# Reading a nanobody interface on an SRPBCC domain protein, one mutation at a time

A tryptophan on a helix is the most distinctive feature of the surface this nanobody is built to cover. A second tryptophan and two phenylalanines sit nearby, so the patch is rich in aromatic rings, but it is edged with acidic and amide side chains. The target is an SRPBCC domain-containing protein from the Bacteroidota/Chlorobiota group. SRPBCC domains are known for a fold that encloses a deep hydrophobic pocket.

Every verdict on binding below comes from computed interface scoring, and the structures are models too; nothing here was measured.

Target sequence: MADINHRITIKASAKKIYELIATKEGIQKWLTKEDGWKIKGKENLGDTLLFYFGENHHEMRVSKLETNKEVKWDCTVGHPEWIGTSVTFIIESKGDENILHFAHKGWTKQTNFFKQCNQVWEGSLIDIKNVVEAK

Starting nanobody sequence: QVQLQESGGGLVQAGGSLRLSCAASGSSIDSKVMGWYRQAPGKQRELVAHSTISGTTDYADSVKGRFTISRDNAKNTVYLQMNSLKPEDTAVYYCNAEKLGLFDGPIDYWGQGTQVTVSS

The predicted pose of the binder on its target:
Amino acid sequence: MADINHRITIKASAKKIYELIATKEGIQKWLTKEDGWKIKGKENLGDTLLFYFGENHHEMRVSKLETNKEVKWDCTVGHPEWIGTSVTFIIESKGDENILHFAHKGWTKQTNFFKQCNQVWEGSLIDIKNVVEAK
Amino acid sequence: QVQLQESGGGLVQAGGSLRLSCAASGSSIDSKVMGWYRQAPGKQRELVAHSTISGTTDYADSVKGRFTISRDNAKNTVYLQMNSLKPEDTAVYYCNAEKLGLFDGPIDYWGQGTQVTVSS
């Protein structure tokens, strides 16, 4: 098993960060830059979000929602290497700043696709920081 | 889509310096692997330098110690500082942005190139 892990310090409230990662509207602000990329489905606990990349998609079940603290998605349908993995976001308060901890856990092997996703997720955290701090 | 515009090329004497710029538009460079490549007449395009999303840099052996890649994410611009230039550095220099996906393989974007000529 292998995990992707990243963290980034964000000068914004936990509430603003949480809204960006827990809602479709928020996620669209940092993850929707690719042609053909769309979010469908619902973002409530137990619901499924669908992340489309053209004709392909991942179905991500929302398995944990802790307001202003944690969001977890479990991949149930998608790229074969994603199925059975989990994505987690954890917000850790540090005074007037917050640390956003990201993990994409449960990869069976560190393939070239694993390494590609590792870099994309790192860029995604930078995008989240830029979006939330621009206000 | 990402558009890349190189500038800063020109004619320079051996031992001199140039700074190439690559201004990006249409998308942010801070989520991309950025690189500089060069192609001399009759030769294949070769990697000169690249910068990963995390800021890790790597250089071709022939330029290590003389060239430096850097980013200014606020200006959405990548630079190549070229010092101690040699005639063998003469080439068209291309900026590259590599957009990585969460399902499919990478998409490369290329600039039009800028000529660097180093005279003896």

Both chains are numbered sequentially from their first residue, so the nanobody numbers follow no antibody scheme. The tryptophans are the target's Trp82 and Trp121, and the phenylalanines are its Phe53 and Phe113. In the starting model, the nanobody's CDR3 does most of the work. Leu102 sits among Phe53, Trp82, Cys117, Val120 and Trp121, while Phe103 lies against Phe53 and His79. CDR1 and CDR2 reach the helix residues from Gln119 to Asn130. Each candidate below changes the template, meaning the best design so far.

1. Is Ile53Ser + Ser54Asn + Phe103Leu bad news for binding? Yes, predicted binding suffers, and the template stays as it was. In the template, Ile53 in CDR2 rests on the target's Gln119 and Glu122, Ser54 only grazes Glu122, and Phe103 in CDR3 covers Phe53, His58 and His79. The model can't place the new side chains reliably. Losing an aromatic ring beside Phe53 may hurt, but three mutations came together, so none can be singled out.

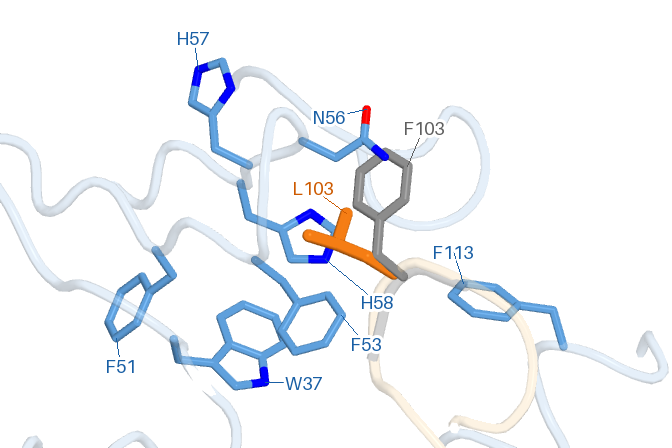
Phe103Leu, with the old side chain in gray, the new one in orange and target residues including Phe53, His58 and Phe113 in blue. These views use one predicted model apiece and draw its polar contacts as dashes; the text counts only contacts that most of the models share.

2. Is Asp104Gly likely to strengthen binding? No, it probably weakens it, so the template is kept. Asp104 sits late in CDR3, where its backbone hydrogen-bonds to the target's Gln116. The glycine version has no dependable placement, so the fate of that bond is unclear. Glycine removes the whole side chain, including its negative charge, and that loss may matter, though the template shows no target partner for the carboxylate.

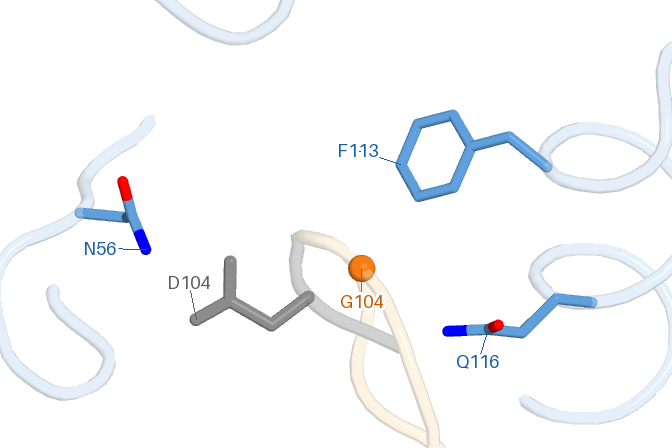
Asp104Gly, drawn with the target's Asn56, Phe113 and Gln116.

3. What does Leu102Thr do to the interaction with the target? It loosens it, by prediction, and the template doesn't change. Leu102, in the middle of CDR3, is the residue buried among Phe53, Trp82, Cys117, Val120 and Trp121, and its backbone also bonds to His58. Threonine's position is uncertain in the model. It is the more polar side chain, probably a poorer match for such greasy surroundings.

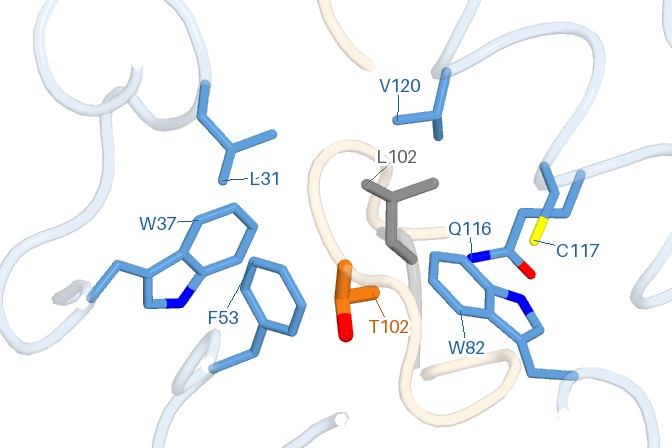
Leu102Thr, drawn with target residues including Phe53, Trp82, Cys117 and Val120.

4. Is Asp104Asn something I'd regret ordering, binding-wise? Probably; predicted binding gets worse, and the template stands. This is the same CDR3 position whose backbone bonds to Gln116. Asparagine is nearly the same size as aspartate but carries no charge, and again the model gives no trustworthy contacts for it. Since glycine and asparagine both lack the negative charge, that charge may be worth keeping, even without a visible partner on the target.

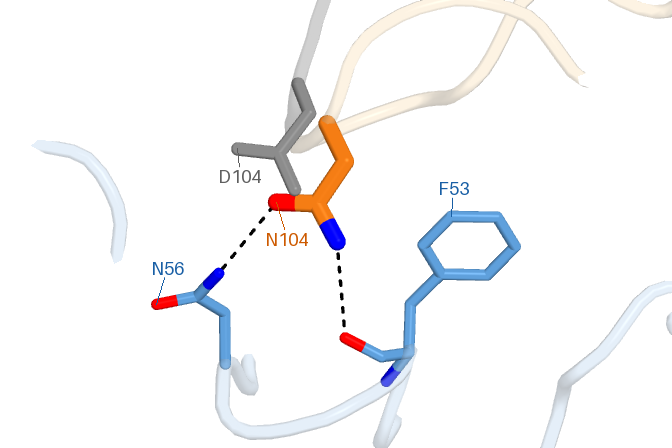
Asp104Asn, drawn with the target's Phe53 and Asn56.

5. Judge Asp30Asn: does binding to the target drop? No, it's predicted to climb, and Asp30Asn joins the template. Asp30 in CDR1 lies against the target's Ile126 and hydrogen-bonds to Asn130. Asn30 makes only light contact with Asp127 and Asn130, so its own contacts don't account for the gain. Removing a negative charge close to Asp127 may ease repulsion. Elsewhere in CDR1, Lys32 gains a salt bridge with the target's Glu34.

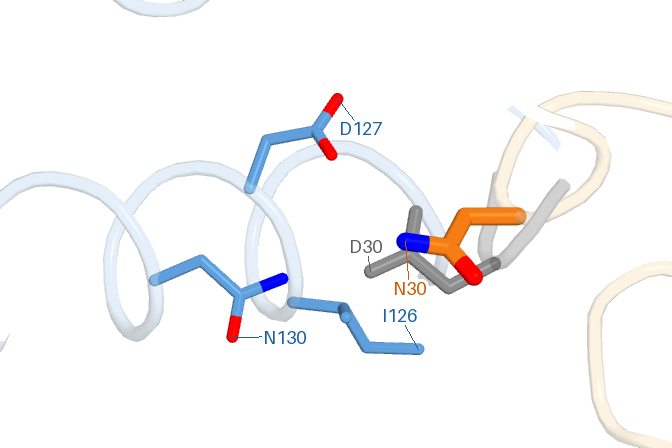
Asp30Asn, drawn with the target's Ile126, Asp127 and Asn130.

6. Is Leu100Val + Gly101Glu bad news for binding? Yes, predicted binding suffers badly, and the template, now with Asn30, is retained. Both positions are in CDR3. Leu100 rests on the target's Gln116 and Gln119, while the backbone of Gly101 bonds to Gln116. Neither replacement is placed with confidence. Glutamate brings negative charge to a site that already holds Glu34 and Asp35, a plausible handicap, but the pair can't be separated.

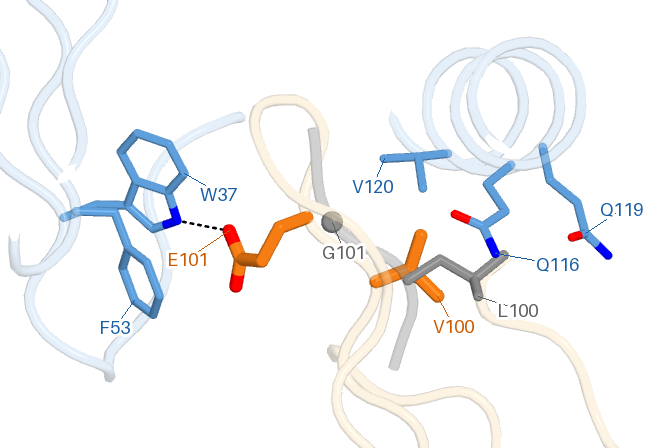
Leu100Val and Gly101Glu, drawn with target residues including Phe53, Gln116 and Gln119.

7. Is Gly101Arg + Leu102Phe likely to strengthen binding? Yes, very likely: the predicted gain is large, and both mutations enter the template. The nanobody shifts on the target. Phe102 keeps Trp82, Cys117, Val120 and Trp121, trades Phe53 for Trp37, and bonds through its backbone to Gln116 instead of His58. Arg101 keeps its backbone bond to Gln116 and lies on Phe53. Asn30 now contacts Ile126 and bonds to Asn130, though Lys32 loses Glu34. An aromatic ring among tryptophans is a sensible fit, but the two mutations share the credit.

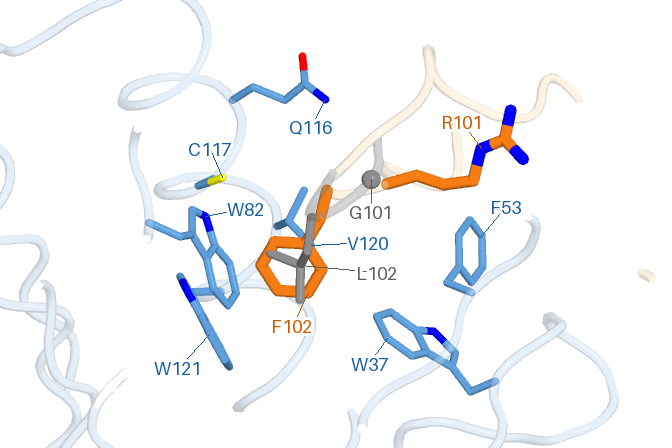
Gly101Arg and Leu102Phe, drawn with target residues including Trp37, Trp82, Gln116 and Trp121.

8. What does Met34Val do to the interaction with the target? It tightens it, by prediction, and Val34 is carried forward. Position 34, at the end of CDR1, has no steady contact with the target before or after, so any effect must be indirect. Around it, Ser27 and Lys32 both engage Glu34, and Phe103 reaches His79, while Lys99 loses its salt bridge with Asp35 and Phe102 leaves Trp37. That mixed exchange doesn't clearly explain the gain.

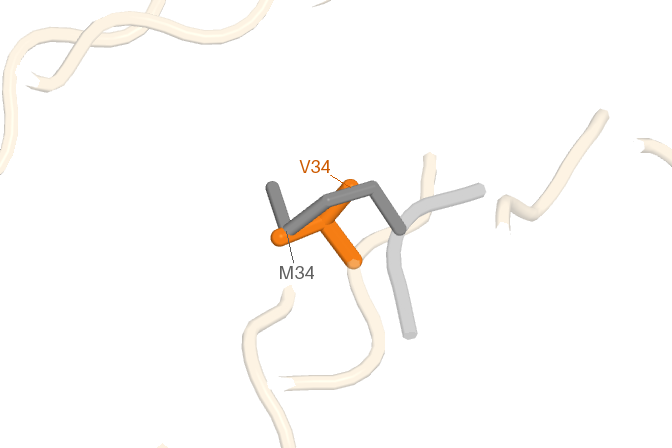
Met34Val, with no target residue close enough to be drawn.

9. Is Ser28His + Lys32Tyr + Gly105Lys something I'd regret ordering, binding-wise? No, it improves predicted binding, and all three join the template. In CDR1, Ser28 only brushed Asn130, while His28 sits firmly against it. Tyr32 gives up the salt bridge Lys32 had with Glu34 and gains no steady contact. Lys105 in CDR3 touches nothing steadily, as Gly105 did. Phe103 regains Phe53. The larger His28 surface may help, but the gain belongs to the trio.

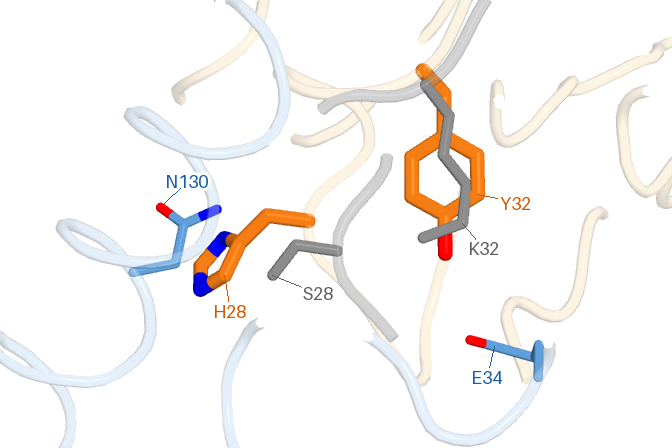
Ser28His and Lys32Tyr, drawn with the target's Glu34 and Asn130.

10. Judge His28Ser + Ser31Tyr + Phe103Tyr: does binding to the target drop? Yes, it's predicted to drop sharply, so the template keeps its residues. There, His28 lies on Asn130, Ser31 in CDR1 touches Gly123 and Ile126 and bonds to Asp127, and Phe103 sits among Phe53, His58, His79, Trp82 and Phe113. None of the replacements settles into a reliable position. Tyrosine at 31 is far bulkier than serine and may crowd the helix, but the three effects can't be told apart.

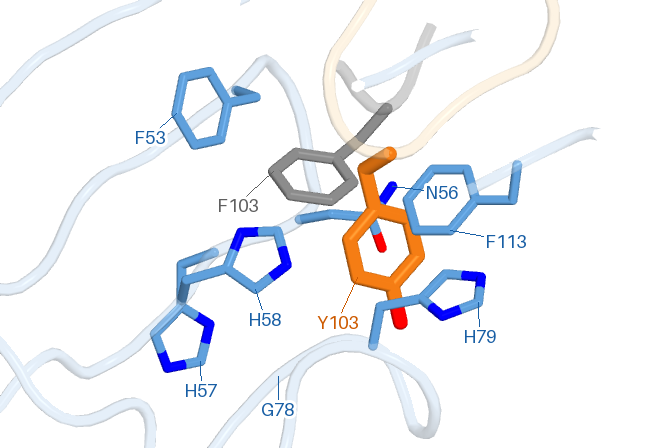
Phe103Tyr, drawn with target residues including Phe53, His58, His79 and Phe113.

11. Is His28Asp + Phe102Ser bad news for binding? Yes, predicted binding falls a long way, and the template is unchanged. His28 leans on Asn130, and Phe102 fills the space by Trp82, Cys117, Val120 and Trp121 while its backbone bonds to Gln116. The model is unsure of both new residues. Serine is small and polar, a likely poor substitute for a phenylalanine in that setting, though His28Asp may share the blame.

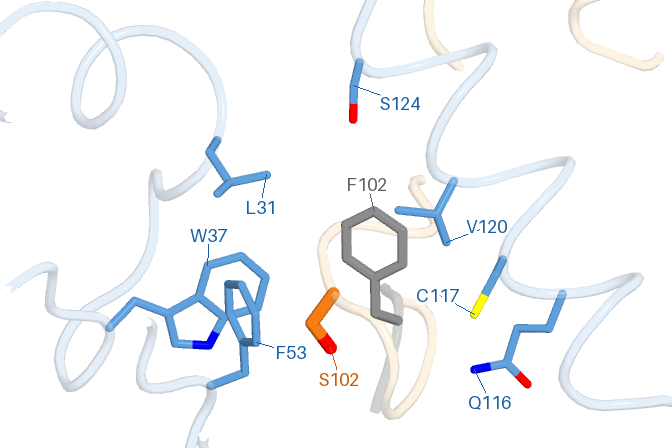
Phe102Ser, drawn with target residues including Phe53, Gln116, Cys117 and Val120.

12. Is Arg101Glu likely to strengthen binding? No, it probably weakens it, and Arg101 stays in the template. The listed contact is identical before and after: the backbone at 101 bonds to Gln116 either way. What changes is the side chain's charge, from positive to negative. With the target's Glu34 and Asp35 in the site, that reversal is the likeliest reason for the loss.

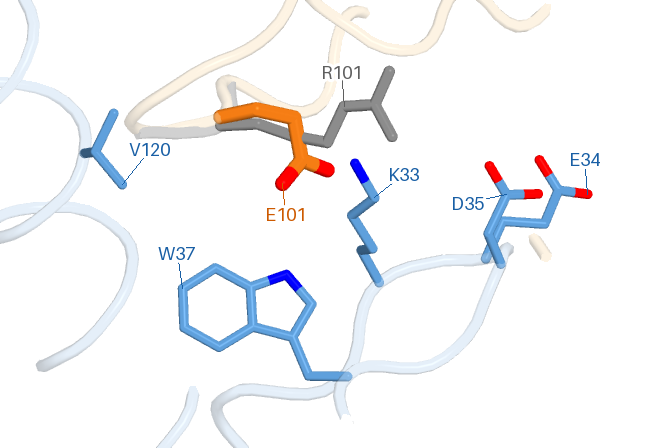
Arg101Glu, drawn with target residues including Lys33, Glu34 and Asp35.

13. What does Asn30Ser + Phe103Ser + Ile107Leu do to the interaction with the target? It loosens it greatly, by prediction, and the template holds. Ser30 keeps the bond to Asn130 but loses Ile126. Ser103 gives up all of Phe103's aromatic neighbors for one backbone bond to Glu34. Leu107, late in CDR3, merely grazes Thr32. Phe102 does gain Phe53, yet that doesn't rescue the candidate. Losing the ring at 103 is a reasonable suspect, not an isolated cause.

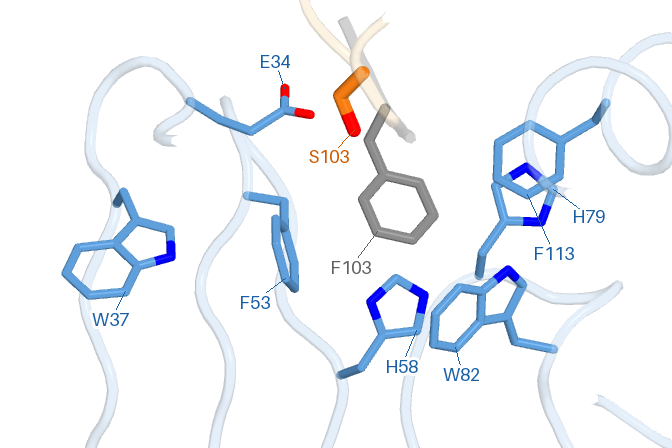
Phe103Ser, drawn with target residues including Glu34, Phe53, His79 and Trp82.

14. Is Arg101Asn + Ile107Ala something I'd regret ordering, binding-wise? Probably; predicted binding gets worse, and neither mutation is adopted. Asn101 keeps the backbone bond to Gln116 and even gains contact with Phe53. Position 107 has no steady target contact in either version. The contacts therefore don't explain the loss. Asparagine does lack arginine's positive charge, which may count near Glu34 and Asp35.

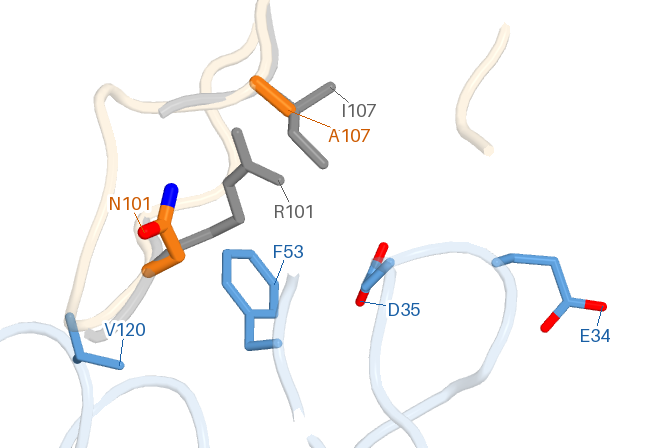
Arg101Asn and Ile107Ala, drawn with the target's Glu34, Asp35, Phe53 and Val120.

15. Judge Leu100Phe + Arg101Lys: does binding to the target drop? Yes, a large drop is predicted, and the template remains. Phe100 still rests on Gln119, as Leu100 did. Lys101 keeps the backbone bond to Gln116, stays positive and adds contact with Glu34. On paper little is lost, so the contacts leave this result unexplained, and the two mutations can't be untangled.

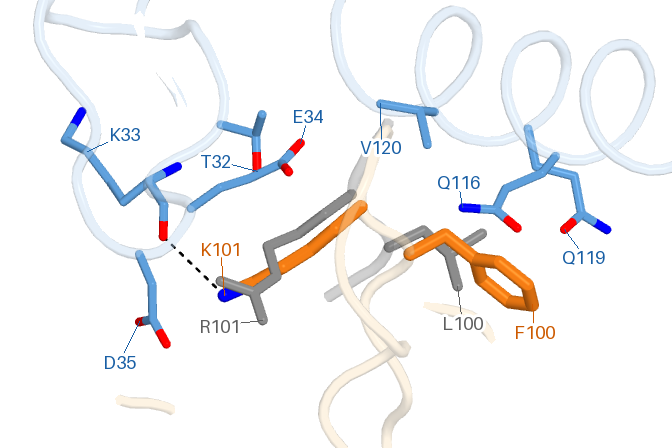
Leu100Phe and Arg101Lys, drawn with target residues including Glu34, Asp35, Gln116 and Gln119.

16. Is Ile53Lys + Arg101Trp bad news for binding? Yes, predicted binding suffers heavily, and the template carries on. Ile53 in CDR2 lies against Glu122, and Arg101 holds Gln116 through its backbone. Neither Lys53 nor Trp101 is placed dependably, so the new contacts can't be read. Tryptophan swaps a positive charge for a bulky, neutral ring, which may suit this acidic edge less well, but Ile53Lys could matter equally.

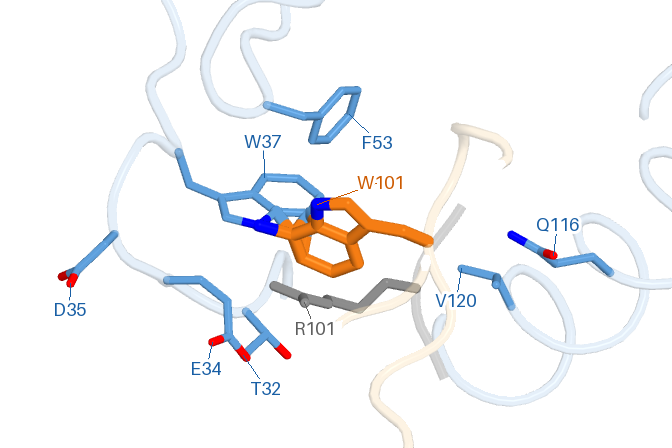
Arg101Trp, drawn with target residues including Glu34, Asp35, Phe53 and Gln116.

17. Is Phe102Val + Phe103Gln likely to strengthen binding? No, it probably weakens it severely, and the template keeps both phenylalanines. Val102 holds on to Cys117 and Val120 and meets Phe113, but loses Trp82, Trp121 and the backbone bond to Gln116. Gln103 keeps only His79 and Phe113. Gln1, at the nanobody's start, picks up Glu34. Two aromatic rings disappear at once, a likely cost, though this candidate can't divide it between them.

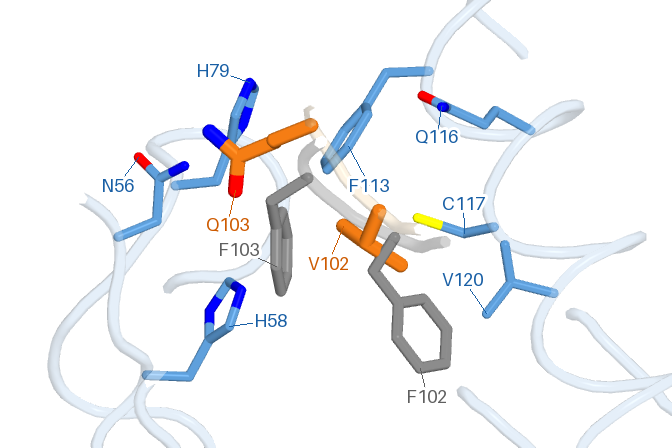
Phe102Val and Phe103Gln, drawn with target residues including His79, Phe113, Cys117 and Val120.

18. What does Phe102Val do to the interaction with the target? It loosens it severely, by prediction, and Phe102 stays. With no other mutation present, the loss belongs to this position. Val102 still touches Val120 and Trp121 and gains Leu31, but gives up Trp82, Cys117 and the backbone bond to Gln116. Valine is smaller and has no ring, so it probably fills this aromatic site less well.

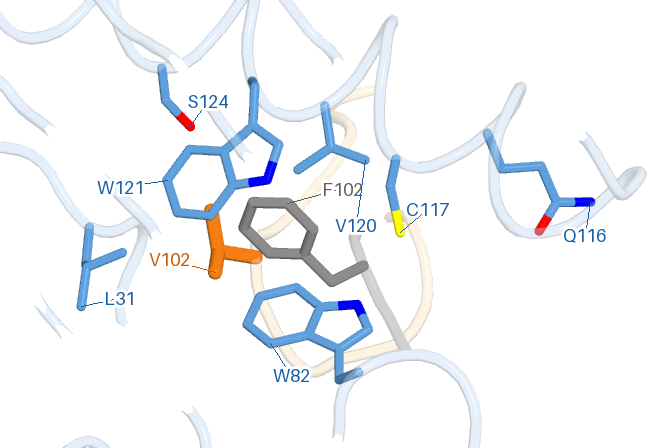
Phe102Val, drawn with target residues including Leu31, Trp82, Cys117 and Trp121.

The best design overall is the template formed by Ser28His + Lys32Tyr + Gly105Lys on top of Asp30Asn, Gly101Arg + Leu102Phe and Met34Val. Its predicted binding is far better than the starting design's.

Final nanobody sequence: QVQLQESGGGLVQAGGSLRLSCAASGSHINSYVVGWYRQAPGKQRELVAHSTISGTTDYADSVKGRFTISRDNAKNTVYLQMNSLKPEDTAVYYCNAEKLRFFDKPIDYWGQGTQVTVSS

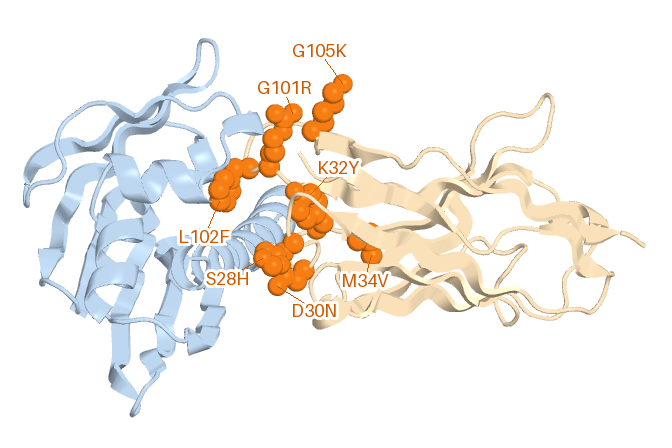
The whole final complex, with the target in pale blue, the nanobody in pale orange and the side chains that differ from the start as orange spheres.

What does this target want from a binder? The predictions favor a CDR3 that carries the interface, centered on a large aromatic side chain at 102, beside Trp82, Cys117, Val120 and Trp121. Valine there is costly on its own, threonine was worse than the original leucine, and serine lost in company. Phenylalanine is also the safest choice at 103, near Phe53, His79 and Phe113: leucine, tyrosine, serine and glutamine all appeared in losing candidates, though never alone.

At 101, the predictions favor arginine and count against glutamate. Asparagine, lysine and tryptophan also lost there, each with a partner mutation, so positive charge alone may not be enough. Aspartate at 104 is worth keeping, since both neutral replacements lost by themselves. Leu100 and Ile53 are best left alone, on less certain evidence.

In CDR1, a neutral asparagine at 30 is favored over aspartate near Asp127 and Asn130. His28 and Ser31 complete that edge, with support only from combined mutations. Above all, avoid small or polar side chains in the aromatic center and added negative charge beside Glu34 and Asp35.